Q: The target is a YiiX/YebB-like N1pC/P60 family cysteine hydrolase from Lactococcus.

Target sequence: MEKELEVMYLKLVDQEMKENKIMEKIDNLPVVPDKTERTRARHGRWTWRDGVIAVTNNGISGRWHAGIVAPQKSWVTAESSPKTGVKLQYNFEGRGKVGNHNVWQTGVKSTSVSQDWYAGHWAGRQVGKPYNYNFYRTNNRNSFYCSQLVWAAYMDVAKVNLNTSAYDIPGARAIHPSELLYNNKVQLIYRAK

Starting minibinder: QELSEAEISFLLRVLKQALRSGLRGSEEIFEARAKRADDLSEAQLRRLRRLFRAFIRMMREAR

Computed backbone of the complex, before any changes:
Amino acid sequence: MEKELEVMYLKLVDQEMKENKIMEKIDNLPVVPDKTERTRARHGRWTWRDGVIAVTNNGISGRWHAGIVAPQKSWVTAESSPKTGVKLQYNFEGRGKVGNHNVWQTGVKSTSVSQDWYAGHWAGRQVGKPYNYNFYRTNNRNSFYCSQLVWAAYMDVAKVNLNTSAYDIPGARAIHPSELLYNNKVQLIYRAK
Amino acid sequence: QELSEAEISFLLRVLKQALRSGLRGSEEIFEARAKRADDLSEAQLRRLRRLFRAFIRMMREAR
Repeated sequence: MEKELEVMYLKLVDQEMKENKIMEKIDNLPVVPDKTERTRARHGRWTWRDGVIAVTNNGISGRWHAGIVAPQKSWVTAESSPKTGVKLQYNFEGRGKVGNHNVWQTGVKSTSVSQDWYAGHWAGRQVGKPYNYNFYRTNNRNSFYCSQLVWAAYMDVAKVNLNTSAYDIPGARAIHPSELLYNNKVQLIYRAK
Repeated sequence: QELSEAEISFLLRVLKQALRSGLRGSEEIFEARAKRADDLSEAQLRRLRRLFRAFIRMMREAR
């Protein structure tokens, strides 16, 4: 039952993204240097700075997926997926090198470098918790879906609400990974393509 | 058991309509569409009704 409900939710979001031309809007986002970076590059540069957000449209089973750079180990992101729950994973960047898929990174505009580190650390401390199939239950801290983990990290560490209204229902939020890109509270710092 | 394209299309339409109504009249929305669904069997409609009710309950409980 839960897995079928998740599939239907994701199909609702896919329809809404098409209707609102979200991919065109993402494709037109300017790339700016990260807070600690001064070097300009056309598509930016991938960074392992803790707390930087990573998004792909090439997740497991072709899903949109999100993670956050975490300090618990070198070169890892904290991620949650149905298969693993919350885990530290390597090579998020590599997901953008296949076909028409992409990988992006964003930084939160209003936070300090220190707050970003604590958000990444917070997410890494959730390792071992299961996946959350109910995308409307975002206040849950005992289970996480991918973008909920990122949202919760910044909400709990810095009181920055990265949710948009795009996929909310009256009285409950839902956080899709594309909201971590097309969002006036973040800035795009890297795109693989 | 996987849903067919016709089943997915039907369920997406009634869910979108229910969301637009603020979840009011969700049962009436489902049943009105079900009466016109020439391409779905009674067994398919029973399964879709269970899924629709579960989705509506999930949204109401999250509120």

A: Every structure and binding outcome here is a computed prediction, not a measurement.

Q: What happens with L to M at position 15 and K to N at position 16?

A: The design is predicted to bind worse. In the binder's first helix, L15 lies against target M8 and L12, while K16 touches target L12 and forms a salt bridge with E19. Asparagine cannot supply that charge, but the variant has no reliable pose and neither substitution can be singled out. The start remains the running best.

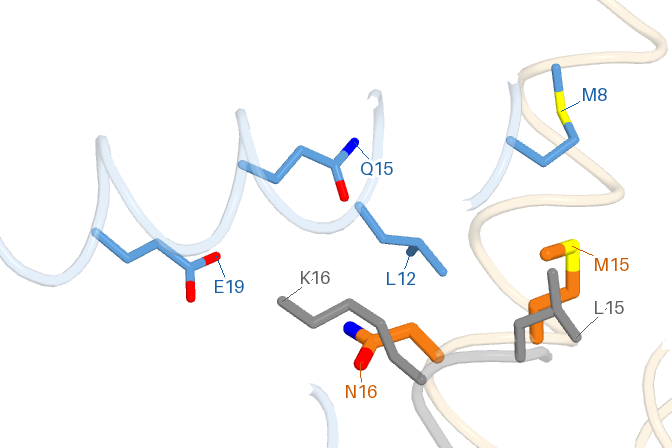
L to M at position 15 and K to N at position 16 near target M8, L12, Q15 and E19, with old side chains gray, new ones orange and target residues blue. The close-ups each come from a single predicted structure, whose polar contacts are dashed; some don't hold up in repeat predictions, and the text doesn't count them.

Q: And L to I at position 15?

A: Predicted binding is about the same, so the substitution is not kept. Isoleucine still reaches target L12 but loses M8, suggesting that this particular contact is dispensable.

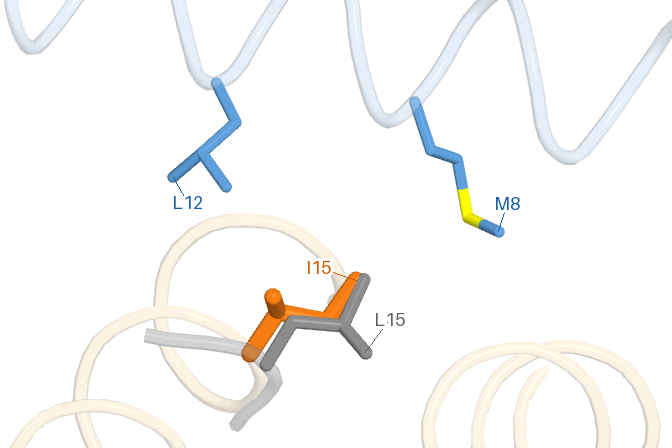
L to I at position 15, beside target M8 and L12.

Q: What about L to N at position 51 with F to M at position 55?

A: This pair is predicted to bind worse and is dropped. In the third helix, L51 meets target M1 and E4, and F55 covers L5, M8, Y9 and L12. The variant finds no dependable placement. Adding polarity or removing the ring could each disturb this largely hydrophobic patch.

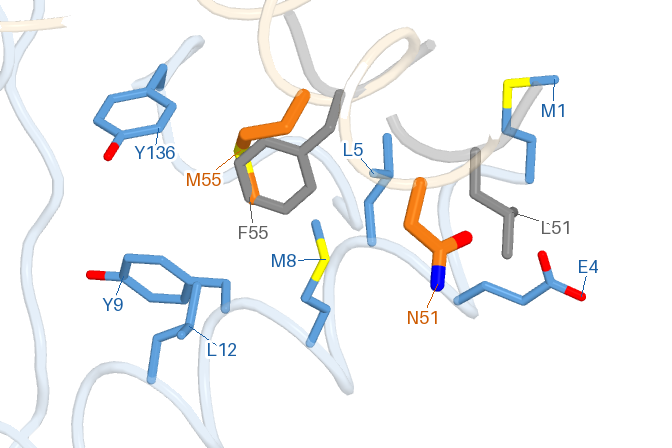
L to N at position 51 and F to M at position 55, with target M1, E4, L5, M8, Y9 and L12.

Q: How does I to D at position 8 with L to E at position 15 fare?

A: Far worse binding is predicted, and the start stays. Binder I8 rests against target K11, and L15 against M8 and L12. With both made acidic, no convincing complex emerges, plausibly because charges are costly to bury on this helix face.

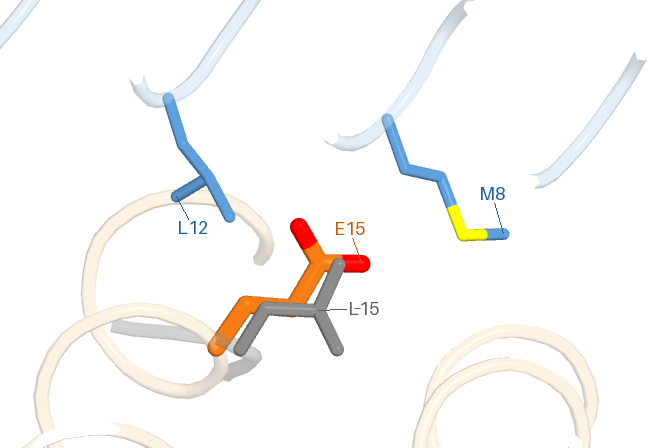
L to E at position 15, near target M8 and L12.

Q: What does L to F at position 3 do?

A: It is predicted to bind better and becomes the running best. In the binder's opening loop, leucine only grazes target M8, whereas the larger ring settles against it, probably covering more nonpolar surface. The first helix also adjusts: binder L12 trades target K11 for Q15, L15 leaves M8, and K16 leaves target L12.

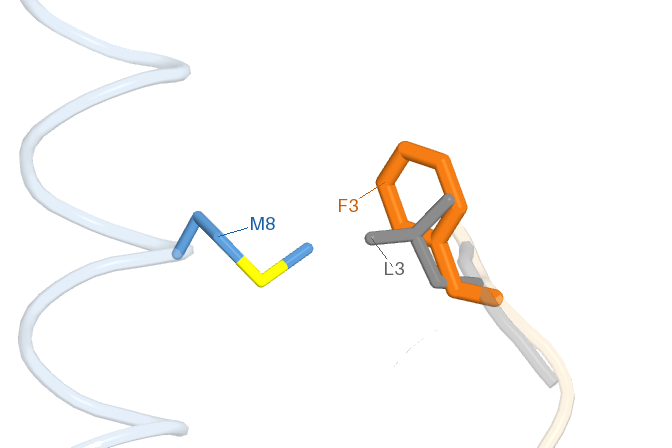
L to F at position 3 beside target M8, with the old binder laid onto the new pose.

Q: What about A to G at position 54 with F to D at position 55?

A: The design is predicted to bind far worse, so neither is adopted. Binder A54 touches target M1 and L5, and F55 now sits among L5, Y9, L12 and F135. The variant's position is uncertain. Aspartate seems poorly suited to that hydrophobic site, though this pair cannot separate the two effects.

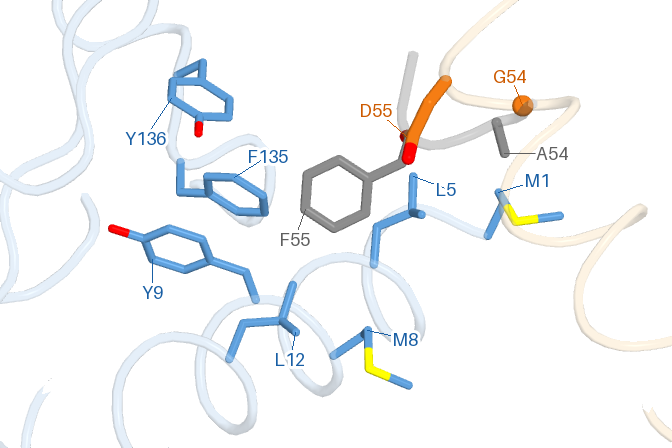
A to G at position 54 and F to D at position 55 near target L5, Y9, L12 and F135, with the variant laid onto the earlier pose.

Q: And A to G at position 54 alone?

A: This is predicted to bind far better and is carried forward, which points to aspartate as the previous design's problem. Glycine gives up target M1 and only brushes L5, while binder I8 gains target L12 and Q15. Glycine usually destabilizes helices, but losing the methyl group may let the binder seat more favorably.

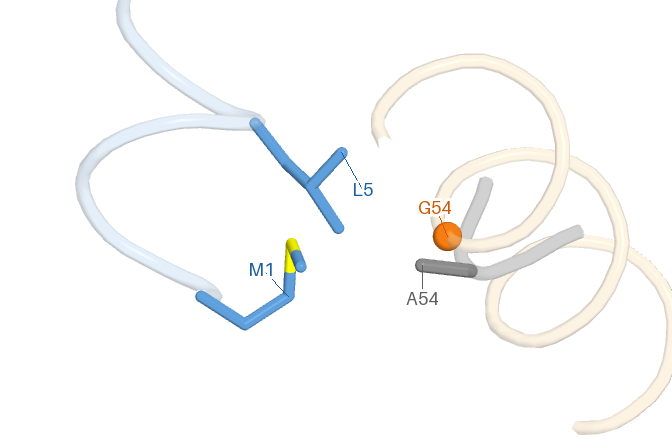
A to G at position 54, next to target M1 and L5.

Q: What comes of I to V at position 8?

A: Better binding is predicted, making this the running best. Valine keeps isoleucine's contacts with target K11, L12 and Q15 and adds M8. Binder F3 gains target V7, although K16 loses its salt bridge to E19. The smaller branched side chain may fit more snugly.

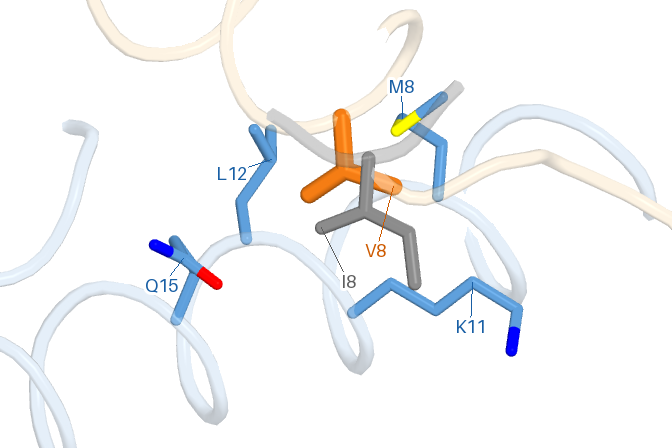
I to V at position 8, among target M8, K11, L12 and Q15.

Q: And L to M at position 11?

A: Predicted binding hardly changes, and leucine stays. Either residue lies against target M8 and L12, consistent with their similar size and hydrophobicity. Elsewhere, binder M58 gains a backbone hydrogen bond to target N134, and V8 loses M8.

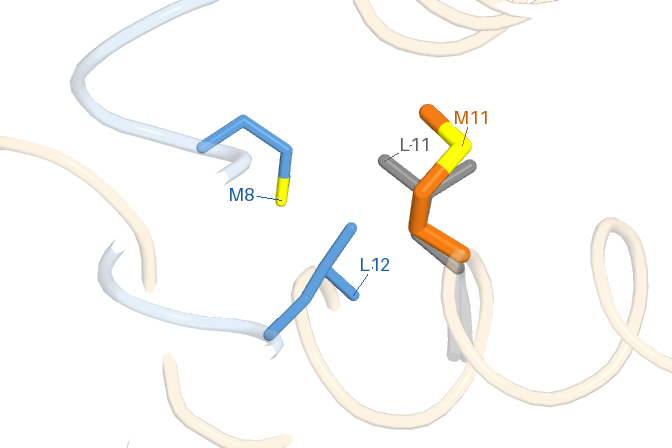
L to M at position 11, against target M8 and L12.

Q: What about L to R at position 11?

A: That design is predicted to bind far worse and is discarded. Leucine's contacts with target M8 and L12 give way to an unresolved pose. Those nonpolar neighbors probably offer nothing to compensate for burying arginine's charge.

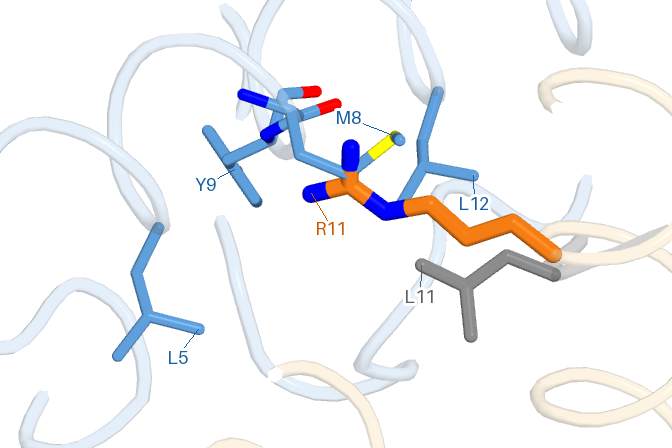
L to R at position 11 near target L5, M8, Y9 and L12, with the variant laid onto the earlier pose.

Q: How does L to D at position 51 do?

A: The prediction is far worse binding, so L51 stays. It currently leans on target E4 and L5, and the variant cannot be placed reliably. Aspartate would remove hydrophobic cover from L5 and might repel E4.

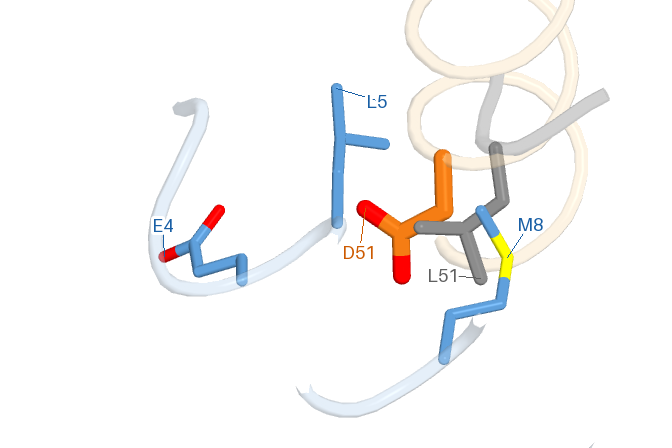
L to D at position 51, by target E4, L5 and M8.

Q: And M to L at position 59?

A: It is predicted to bind about as well and is not retained. Methionine in the third helix touches target loop residues Y136 and G171, while leucine keeps only Y136. Nonpolar contact with the tyrosine may be what matters.

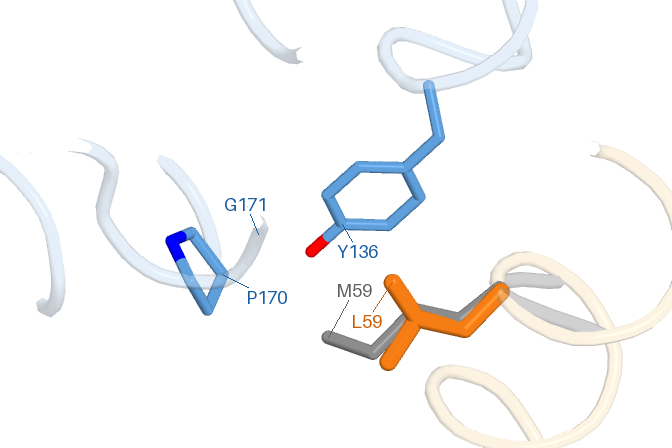
M to L at position 59, with target Y136, P170 and G171.

Q: What does R to K at position 13 change?

A: Predicted binding stays level, as does the running best. Arginine in the first helix forms a salt bridge with target E19, whereas lysine makes no lasting contact. That bridge appears to contribute little.

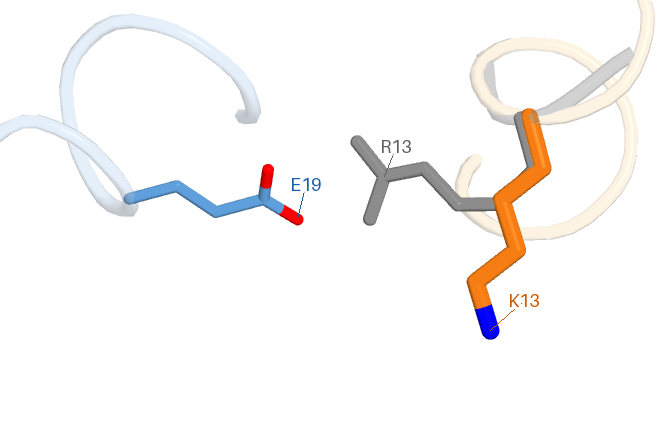
R to K at position 13, near target E19.

Q: What about L to K at position 11 with R to Q at position 57?

A: Together they are predicted to bind far worse and are left behind. Binder L11 contacts target M8 and L12, while R57 has no steady partner, and the variant lacks a trustworthy pose. Given arginine's result at position 11, lysine is the likelier cause, though it is not isolated.

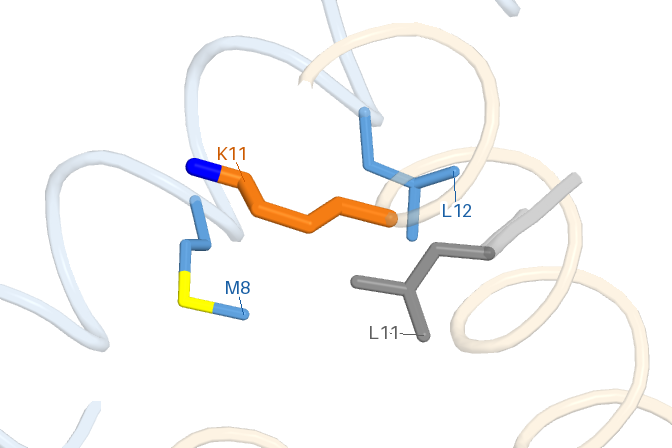
L to K at position 11, facing target M8 and L12.

Q: And E to F at position 2 with G to F at position 54?

A: This design is predicted to bind worse, so neither carries forward. Binder E2 skims target V7 and K11, which F2 does not hold. F54 fills in against target M1 and L5, while binder L15 gains P170 and V8 loses Q15. Bulk at position 54 may shift the binder unfavorably, as the alanine comparison suggests, but position 2 could contribute.

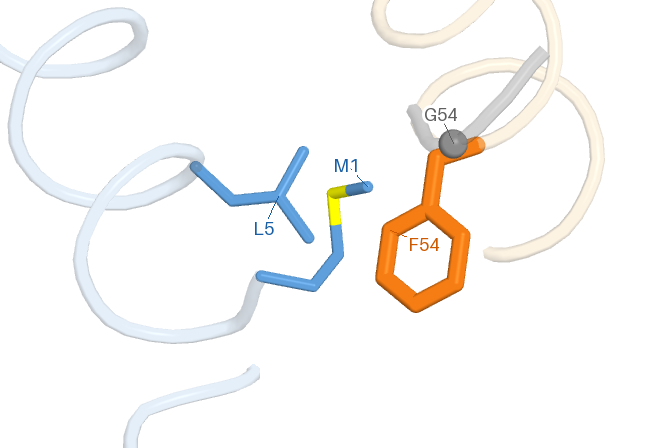
G to F at position 54, beside target M1 and L5.

Q: What happens with V to A at position 8?

A: Binding is predicted to be far worse, and valine stays. It nestles among target M8, K11, L12 and Q15, whereas the alanine design has no well-defined pose. A methyl group is probably too small to fill that space.

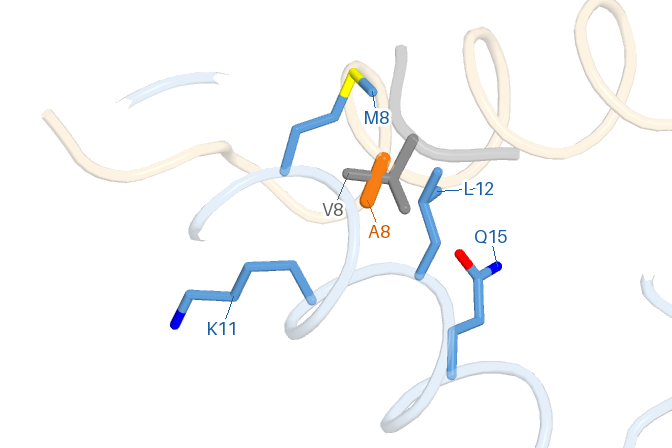
V to A at position 8, with target M8, K11, L12 and Q15.

Q: How about L to A at position 12 with R to D at position 50?

A: The pair is predicted to bind better, and both enter the running best. Binder L12 presses on target L12, Q15 and P170, while alanine only lightly meets L12 and Q15. R50's salt bridge with target E4 gives way to D50's faint contact with M1. Binder S9 gains a hydrogen bond to Q15, but L11 loses target L12, and R13 and K16 lose salt bridges to E19 and E16. These contacts do not readily explain the gain, and neither substitution can take sole credit.

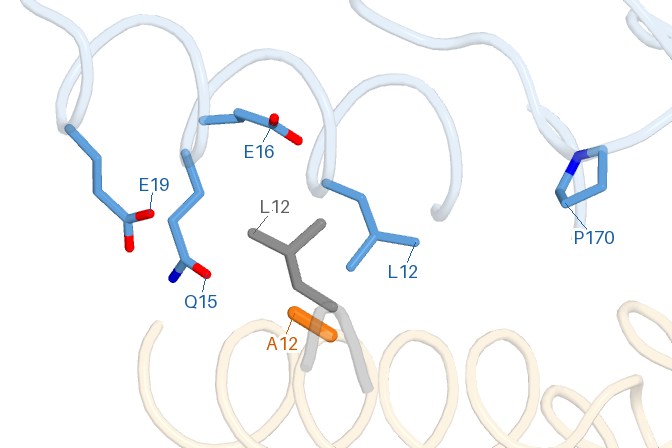
L to A at position 12, near target L12, Q15, E16, E19 and P170.

Q: And V to I at position 8 with E to R at position 61?

A: The design is predicted to bind far worse and is not kept. Isoleucine touches target M8, K11, L12 and Q15, just as valine does, and R61 preserves E61's backbone hydrogen bond to target R137. Binder K16 even regains E16, and L19 reaches P170, so the contacts leave the drop unexplained. Crowding at position 8 or repulsion between the arginines could contribute.

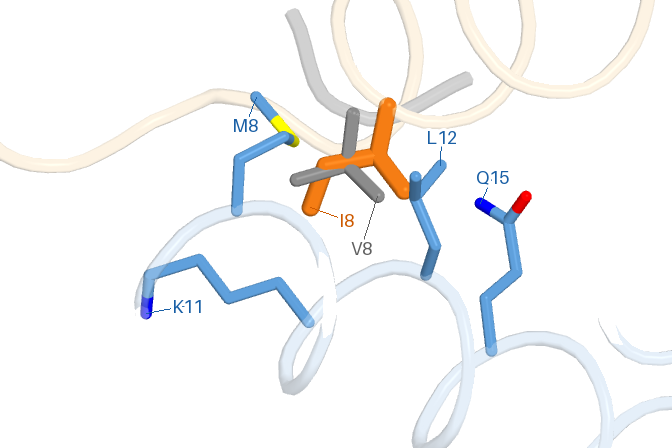
V to I at position 8, amid target M8, K11, L12 and Q15.

Q: Which design is best overall?

A: It carries L to F at position 3, I to V at position 8, L to A at position 12, R to D at position 50 and A to G at position 54. It is predicted to bind far better than the start, with a confidently modelled interface.

Final sequence: QEFSEAEVSFLARVLKQALRSGLRGSEEIFEARAKRADDLSEAQLRRLRDLFRGFIRMMREAR

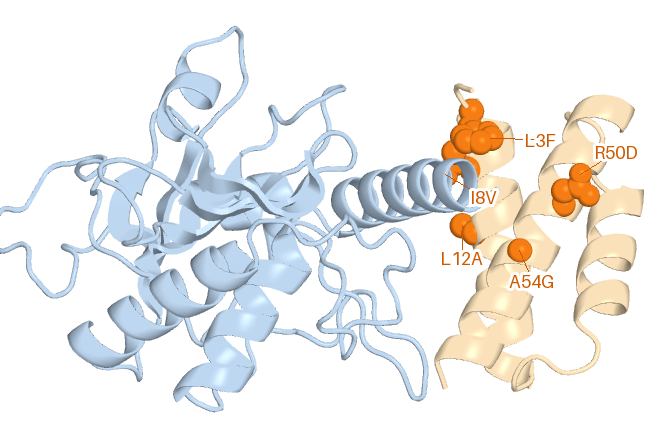
The final complex, with the target pale blue, the binder pale orange and side chains that differ from the start as orange spheres.

Q: What does this target want from a binder?

A: The predictions favor closely fitted hydrophobic side chains along the target's first helix. On the binder, that means an aromatic ring at position 3 against target E4, V7 and M8, valine at position 8, leucine or methionine at position 11, and leucine at position 51. F55 spans target L5, M8, Y9, L12 and F135, while position 54 does best as glycine. A12 and D50 are supported only as a pair.

Binder L19, M58, M59 and A62 cover the target loops around F135, Y136 and I169, with leucine also tolerated at position 59. Polar links join binder S9 to target Q15, R47 to E4, E61 to R137 and R63 to P170, though several other salt bridges appear expendable.

The predictions argue against charge at binder positions 11, 51 and 55, against shrinking position 8 to alanine and, less certainly, against bulk at position 54.